# Design review of a minibinder against a bacterial OmpA family protein

Target, a bacterial OmpA family protein: MRMLSLCFALVAATTAFAQDVASEPKFEVKDGKLVVTAPITFETGKATLTSESAVALAHVKAYLDDKTYITTLRVENHSDSMGSEAFSQKLSESRALAVAKALVARGVDCKRLIAAGFGSTKPATSNDTAENRAKNRRTEFANAALRGRPIGGMPVDGGGVVAGDVCAK

Starting minibinder, 84 residues: MSEETKKELKELLEVLDDDARMMIQIFVSSVKYLQEQGKYDEAIDYLKGYKEDMLEEAKKNGGEDEFLKLYEAMLKEIEEEKSQ

In silico complex, binder last:
């Protein structure tokens, strides 16, 4: 009877420690979007990704590899208002597609990606200053389908313009 | 969302692992979005269409009863709003 009480105490302590360590989140999602700490950047006025984007692309790939129940991730690109609407829209579509294809090149299944351009239609803040315009020029990664069904009852494009087919050559 | 539905959601989420919690939160948010848009038939179809998938995830975590209470509370709220 004395040895039985000691064994239970040791098992409980070990279990509690393991649970505390295992509870730390590996990925953070806010408002349905993966939080990506490294930047996605482009050459000025172009859809060409810079090498600084590599860390963010690796982060997004790791997320999709871990969260297999997220069957579609939407790559969103947003412009500021400093060009014509048509230019901003076309640039945002091209940039979203470039990011999605860069993820495919890293081994992401193209069927798990949709690229959507929003132009300047959804600013995060005013376009009054260069600092605010920089905040509006952004790439976001939104969960779009869970186990093959659209999330939020929204179309998988999230209200953006689909930038071609990520799987197309 | 009613106070009852919020309570049932909180109780369910407390027993789930991180992946099940993420899936259940997506499920609830999706139904709530459709309901808030007044798309009641779509909200019911979404709720029913995901029921078995989300029930299976809750069962893996020992949350079957908590999930079924949440499911019935959500369905009741949507049906009541639809009938107004």
């Amino acid at each position: 009877m004395r040895m039985l009480s000691l064994c239970f105490a040791l098992v409980a302590a070990t279990t509690a420690f393991a649970q505390d360590v295992a509870s730390e989140p590996k990925f953070e999602v806010k408002d349905g979007k993966l939080v990506v700490t490294a930047p996605i950047t482009f050459e000025t006025g172009k859809a060409t990704l810079t090498s600084e984007s590599a860390v963010a692309l690796a982060h997004v790939k790791a997320y999709l590899d871990d969260k297999t129940y997220i069957t579609t991730l939407r790559v969103e690109n947003h412009s500021d208002s400093m060009g014509s609407e048509a230019f901003s829209q076309k640039l945002s579509e091209s940039r979203a597609l470039a990011v999605a294809k860069a993820l495919v090149a890293r081994g992401v299944d193209c069927k798990r990606l949709i690229a959507a351009g929003f132009g300047s239609t959804k600013p995060a803040t005013s376009n009054d200053t260069a600092e605010n315009r920089a905040k509006n020029r952004r790439t976001e990664f939104a969960n779009a389908a869970l186990r093959g069904r659209p999330i939020g009852g929204m179309p998988v494009d999230g209200g953006g313009v689909v930038a071609g087919d990520v799987c197309a050559k | 969302m009613s106070e009852e539905t919020k309570k049932e959601l909180k109780e369910l989420l407390e027993v789930l692992d991180d992946d099940a919690r993420m899936m259940i939160q997506i499920f609830v948010s999706s139904v709530k979005y459709l309901q808030e848009q007044g798309k009641y038939d779509e909200a019911i179809d979404y709720l029913k269409g995901y029921k078995e998938d989300m029930l299976e995830e809750a069962k893996k975590n020992g949350g079957e009863d908590e999930f079924l209470k949440l499911y019935e509370a959500m369905l009741k709220e949507i049906e009541e709003e639809k009938s107004q």

All structures and binding effects described here were predicted by a model, and none is an experimental finding.

The site had two parts: a patch around target Lys67 and Tyr69, and a stretch of strand and loop from Leu146 to Met154. On binder helix 2, Asp19 formed a salt bridge with target Lys67 and a hydrogen bond with Tyr69, against which binder Met22 and Met23 also lay. Binder Ile26, Ser30 and Tyr33 followed the second stretch. From helix 3, Tyr50 met target Leu146 and Arg149, and Glu57 paired with target Arg147.

## Asp19Glu and Glu57Gly

Asp19Glu with Glu57Gly was predicted to destabilize the complex greatly relative to the starting design, the initial reference. The candidate could not be placed reliably, so its contacts were unknown. Glycine could not keep the salt bridge to target Arg147, and the longer glutamate may have fitted poorly at target Lys67 and Tyr69, but the two effects could not be separated.

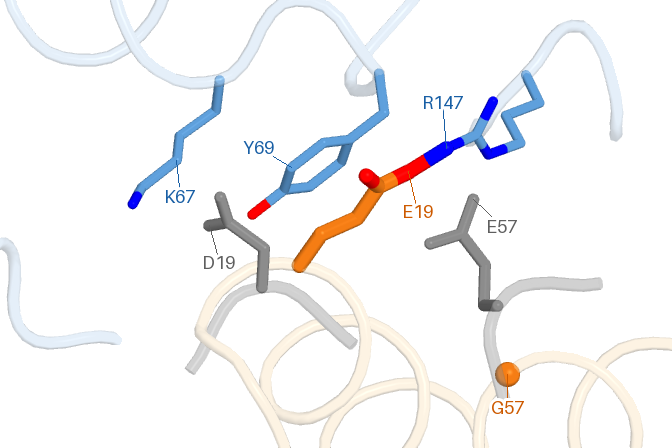
Asp19Glu and Glu57Gly beside target Lys67, Tyr69 and Arg147, with old side chains gray, new ones orange and target residues blue. These views use one predicted model apiece and draw its polar contacts as dashes; a bond that most other predictions lack is treated as absent in the text.

## Glu57Asp

With Glu57Asp, predicted binding was weaker. Aspartate kept the salt bridge to target Arg147 but lost glutamate's packing against it. Binder Met23 gained contact with that arginine, while Asp19 lost its hydrogen bond to target Tyr69. Since the charge was unchanged, side-chain length probably mattered here.

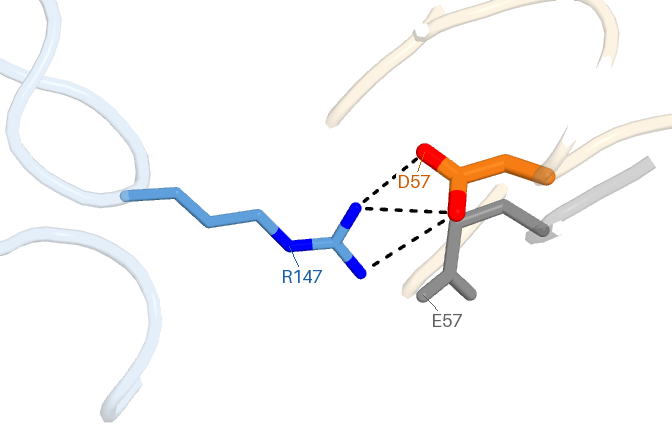
Glu57Asp beside target Arg147.

## Ser30Gln and Leu34Thr

The candidate carrying Ser30Gln and Leu34Thr was less likely to bind, by the model. Serine had hydrogen-bonded to the backbone of target Gly152, whereas glutamine rested against Ile151; threonine lost leucine's faint contact with target Gly153. New packing appeared elsewhere, but binder Asp19 lost its hydrogen bond to target Tyr69, and binder Met23 left target Leu146. A small polar residue may suit this glycine loop better, though neither change was tested alone.

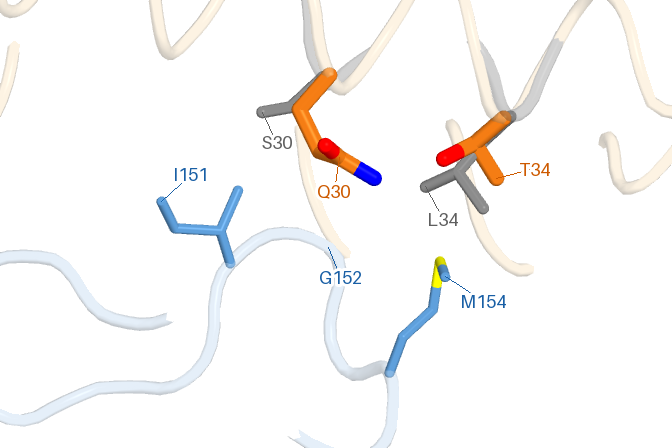
Ser30Gln and Leu34Thr near target Ile151, Gly152 and Met154, with the old binder laid onto the new pose.

## Met23Gln

Met23Gln was predicted to boost binding, and this candidate became the reference. Glutamine preserved methionine's packing against target Tyr69 and Leu146 and added a hydrogen bond to Arg147. Its similar length apparently let it fill the same space while offering the arginine a polar partner.

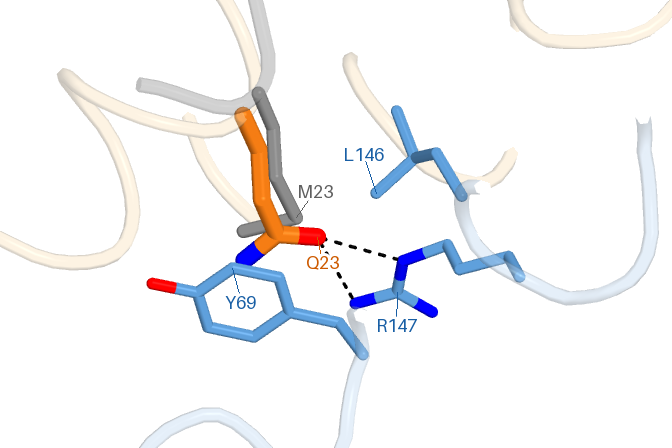
Met23Gln among target Tyr69, Leu146 and Arg147.

## Glu14Ala

Glu14Ala left predicted binding about the same and was not kept. Neither side chain at this helix 1 position made a lasting contact with the target.

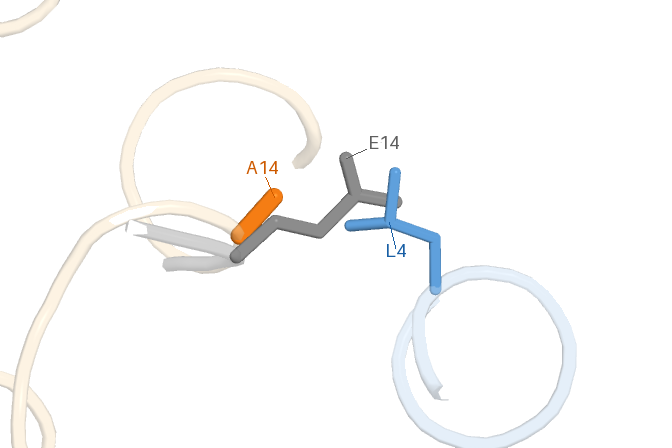
Glu14Ala and target Leu4, with the old binder laid onto the new pose.

## Ser83Ala

Ser83Ala was level with the reference by the score and was set aside. The position lay at the end of helix 4, where neither serine nor alanine engaged the target.

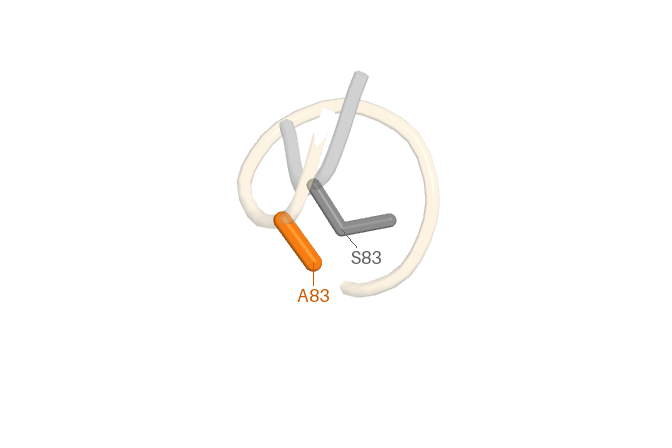
Ser83Ala, with no target residue close enough to draw.

## Met22Leu and Asp53His

Together, Met22Leu and Asp53His were predicted to diminish binding. In the reference, binder Met22 lay against target Val29, Tyr63, Lys67, Tyr69 and Ile70; the shorter, branched leucine reached only Val29 and Tyr69. On helix 3, His53 still touched target Arg147 but lacked aspartate's salt bridge to it. Either loss could have been responsible, and both changes were dropped.

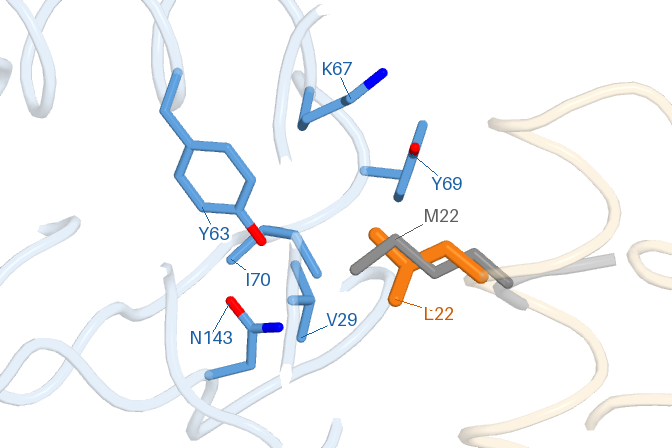
Met22Leu among target Val29, Tyr63, Lys67, Tyr69 and Ile70.

## Met22His, Tyr50Leu and Glu79Lys

The combination of Met22His, Tyr50Leu and Glu79Lys was superior by the score, and all three passed into the reference. His22 exchanged methionine's broad packing for a hydrogen bond and contact with target Tyr69. Leu50 stayed against target Leu146 and Arg149 but gave up tyrosine's hydrogen bonds to their backbone. Lys79, on helix 4, had no regular target partner.

Binder Tyr33 also gained contact with target Gly152, and binder Tyr46 with target Arg149. The helices may have settled more closely along that stretch, but no single change could be credited.

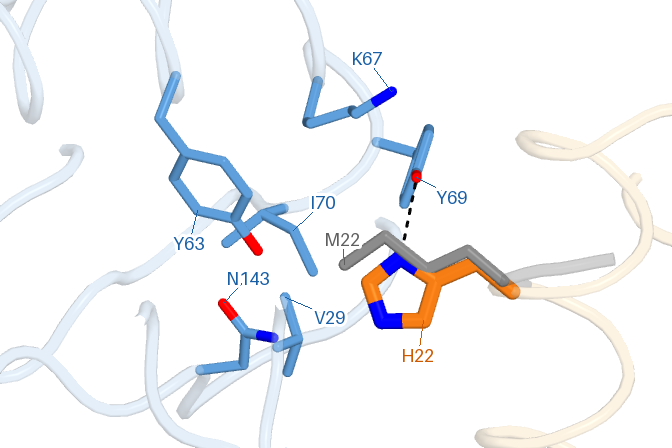
Met22His among target Val29, Tyr63, Lys67, Tyr69 and Ile70.

## Glu14Ala on the updated reference

Made again, Glu14Ala had no appreciable effect on predicted binding and was not adopted. The position remained outside the interface with either residue.

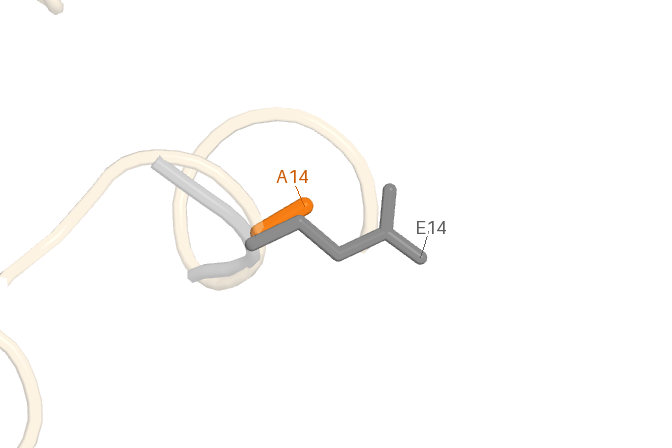
Glu14Ala, with no target residue within drawing range.

## His22Tyr, Tyr46Glu and Met54Gln

Predicted binding was far weaker with His22Tyr, Tyr46Glu and Met54Gln, and the model found no dependable arrangement for the complex. Previously, binder His22 had hydrogen-bonded to target Tyr69, and binder Tyr46 had lain against Arg149 while bonding to the backbone of Pro150. Binder Met54 had only grazed target Leu146 and Arg147. Crowding at position 22, loss of the ring at 46 and added polarity at 54 were all plausible causes.

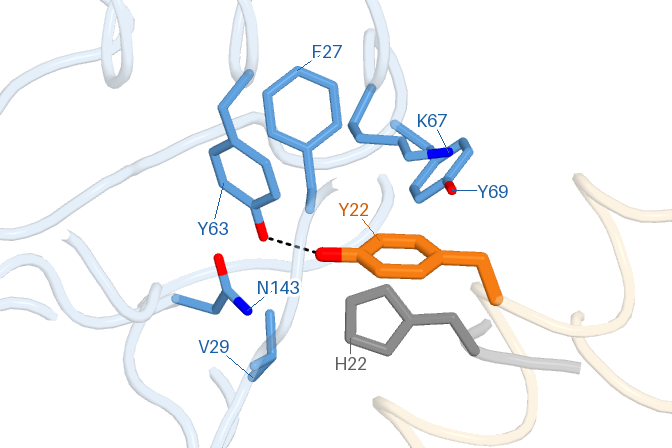
His22Tyr near target Phe27, Val29, Tyr63, Lys67 and Tyr69.

## Gln23Tyr and Gly49Tyr

Gln23Tyr and Gly49Tyr made the candidate much less likely to bind, by the model, and left its placement uncertain. Binder Gln23 had linked target Tyr69, Leu146 and Arg147, while binder Gly49 had just brushed Arg149. A large ring at either position may have obstructed the close approach of the helices.

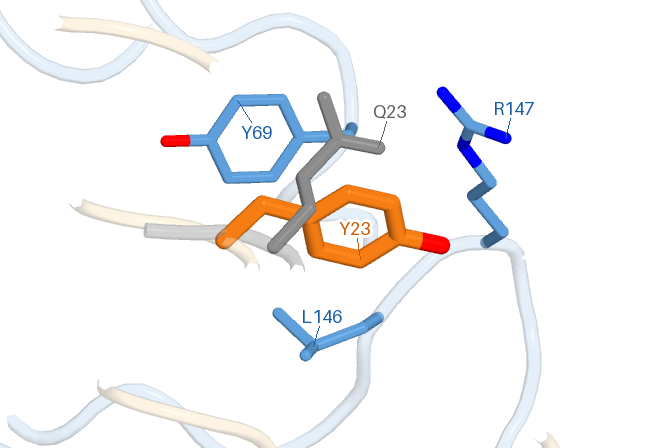
Gln23Tyr beside target Tyr69, Leu146 and Arg147.

## Glu4Lys

Glu4Lys was predicted neither to stabilize nor to destabilize the complex, so the reference stood. This charge reversal on helix 1 involved no persistent target contact before or after.

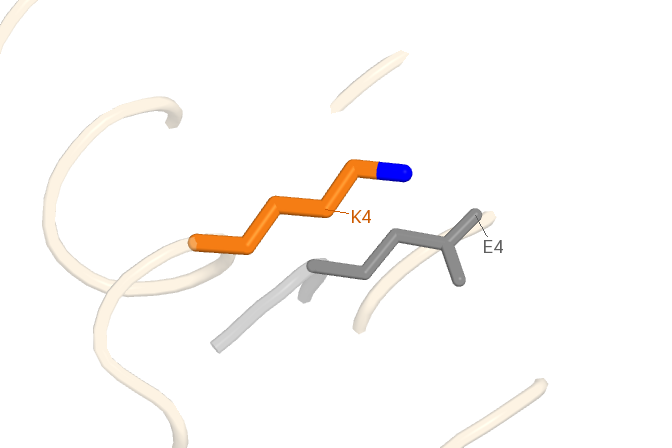
Glu4Lys, with no target residue near enough to show.

## Gln23Trp and Met54Phe

The candidate with Gln23Trp and Met54Phe was far inferior by the score. The binder shifted: Trp23 spread across target Tyr63, Lys67, Tyr69, Ile70, Asn143 and Leu146, without glutamine's hydrogen bond to Arg147. Binder Phe54 and Asp53 now met target Tyr69, and binder Glu57 paired with Lys67. Binder Asp19 and His22 lost their hold on Tyr69, with His22 moving against target Val29. The added bulk probably displaced a better arrangement, for which the new packing did not compensate.

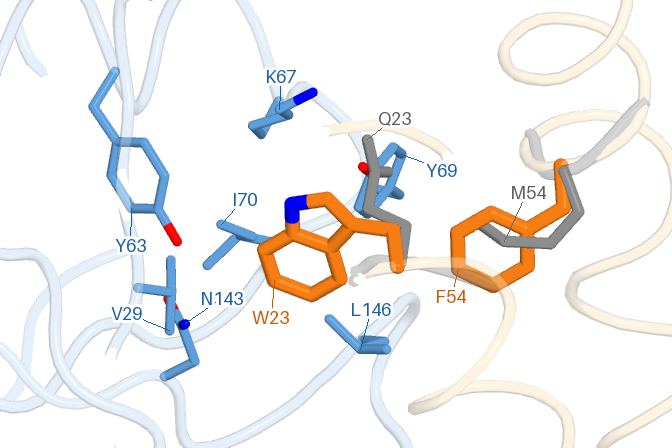
Gln23Trp and Met54Phe near target Tyr63, Lys67, Tyr69 and Leu146, with the old binder laid onto the new pose.

## Lys32Val and Leu34Met

Lys32Val with Leu34Met was predicted to stabilize the complex, and both helix 2 changes joined the reference. Met34 lay against target Gly152, whereas leucine had met Gly153. Position 32 had no sustained target contact with either residue. Flexible methionine may have fitted the loop better, but this small shift did not clearly explain the gain, and an indirect effect of valine remained possible.

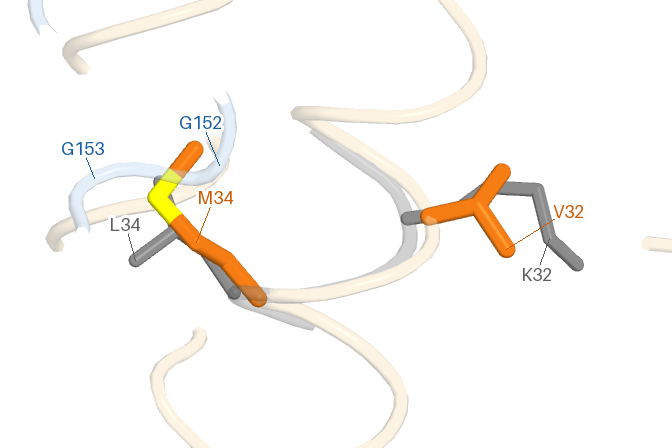
Leu34Met and Lys32Val with target Gly152 and Gly153.

## His22Met

Restoring methionine through His22Met left predicted binding essentially unchanged, so histidine stayed. Methionine lost the hydrogen bond to target Tyr69 but contacted Tyr63, Tyr69 and Ile70, and binder Asp53 gained a salt bridge with target Arg147. The two residues seemed comparable here, suggesting that histidine alone had not driven the earlier gain.

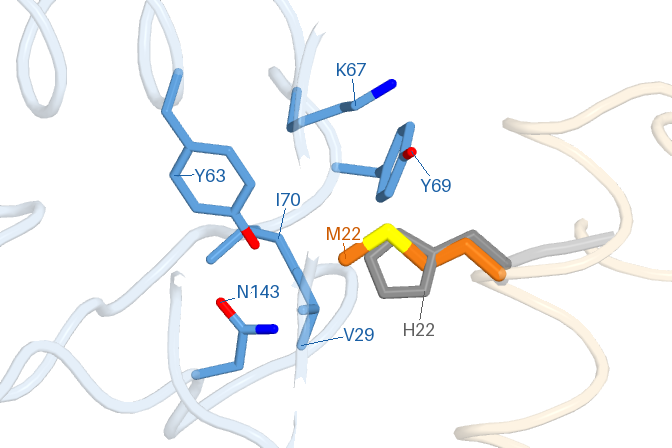
His22Met among target Val29, Tyr63, Lys67, Tyr69 and Ile70.

## The final design and what the target favors

The best design carried Met22His, Met23Gln, Lys32Val, Leu34Met, Tyr50Leu and Glu79Lys. Its predicted binding was far stronger than the starting design's, and its interface was modelled with confidence.

Final sequence: MSEETKKELKELLEVLDDDARHQIQIFVSSVVYMQEQGKYDEAIDYLKGLKEDMLEEAKKNGGEDEFLKLYEAMLKEIKEEKSQ

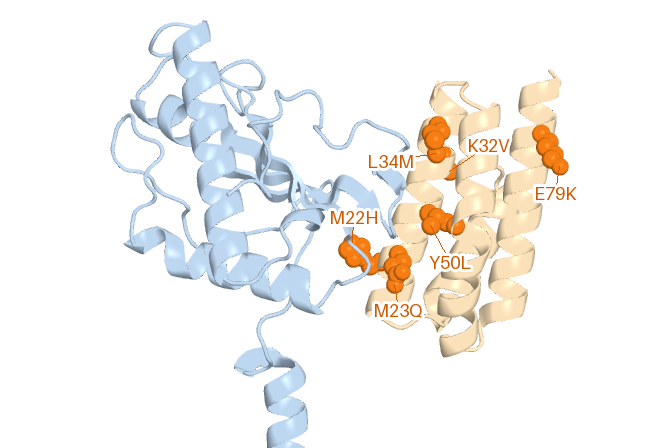
The final complex, with the target pale blue, the binder pale orange and side chains that differ from the start as orange spheres.

Around target Tyr69, the predictions favored histidine or methionine at binder position 22 and glutamine at 23, which also reached Arg147 and was the only gain traced to a single change. The favored designs retained binder Asp19 opposite target Lys67, and Asp53 and Glu57 opposite Arg147, with glutamate preferred to aspartate at 57.

Along target Leu146 to Met154, they combined packing from binder Ile26, Tyr33, Met34 and Leu50 with hydrogen bonds to the target backbone from binder Ser30 and Tyr46. Positions 26 and 33 were never varied, so alternatives there remained open.

The predictions argued against large aromatics at binder position 23, a longer side chain at 30, and removing the acids facing target Arg147 or the ring at 46, although each warning came from combined changes. The changes tried at binder positions 4, 14 and 83, outside the interface, made little predicted difference.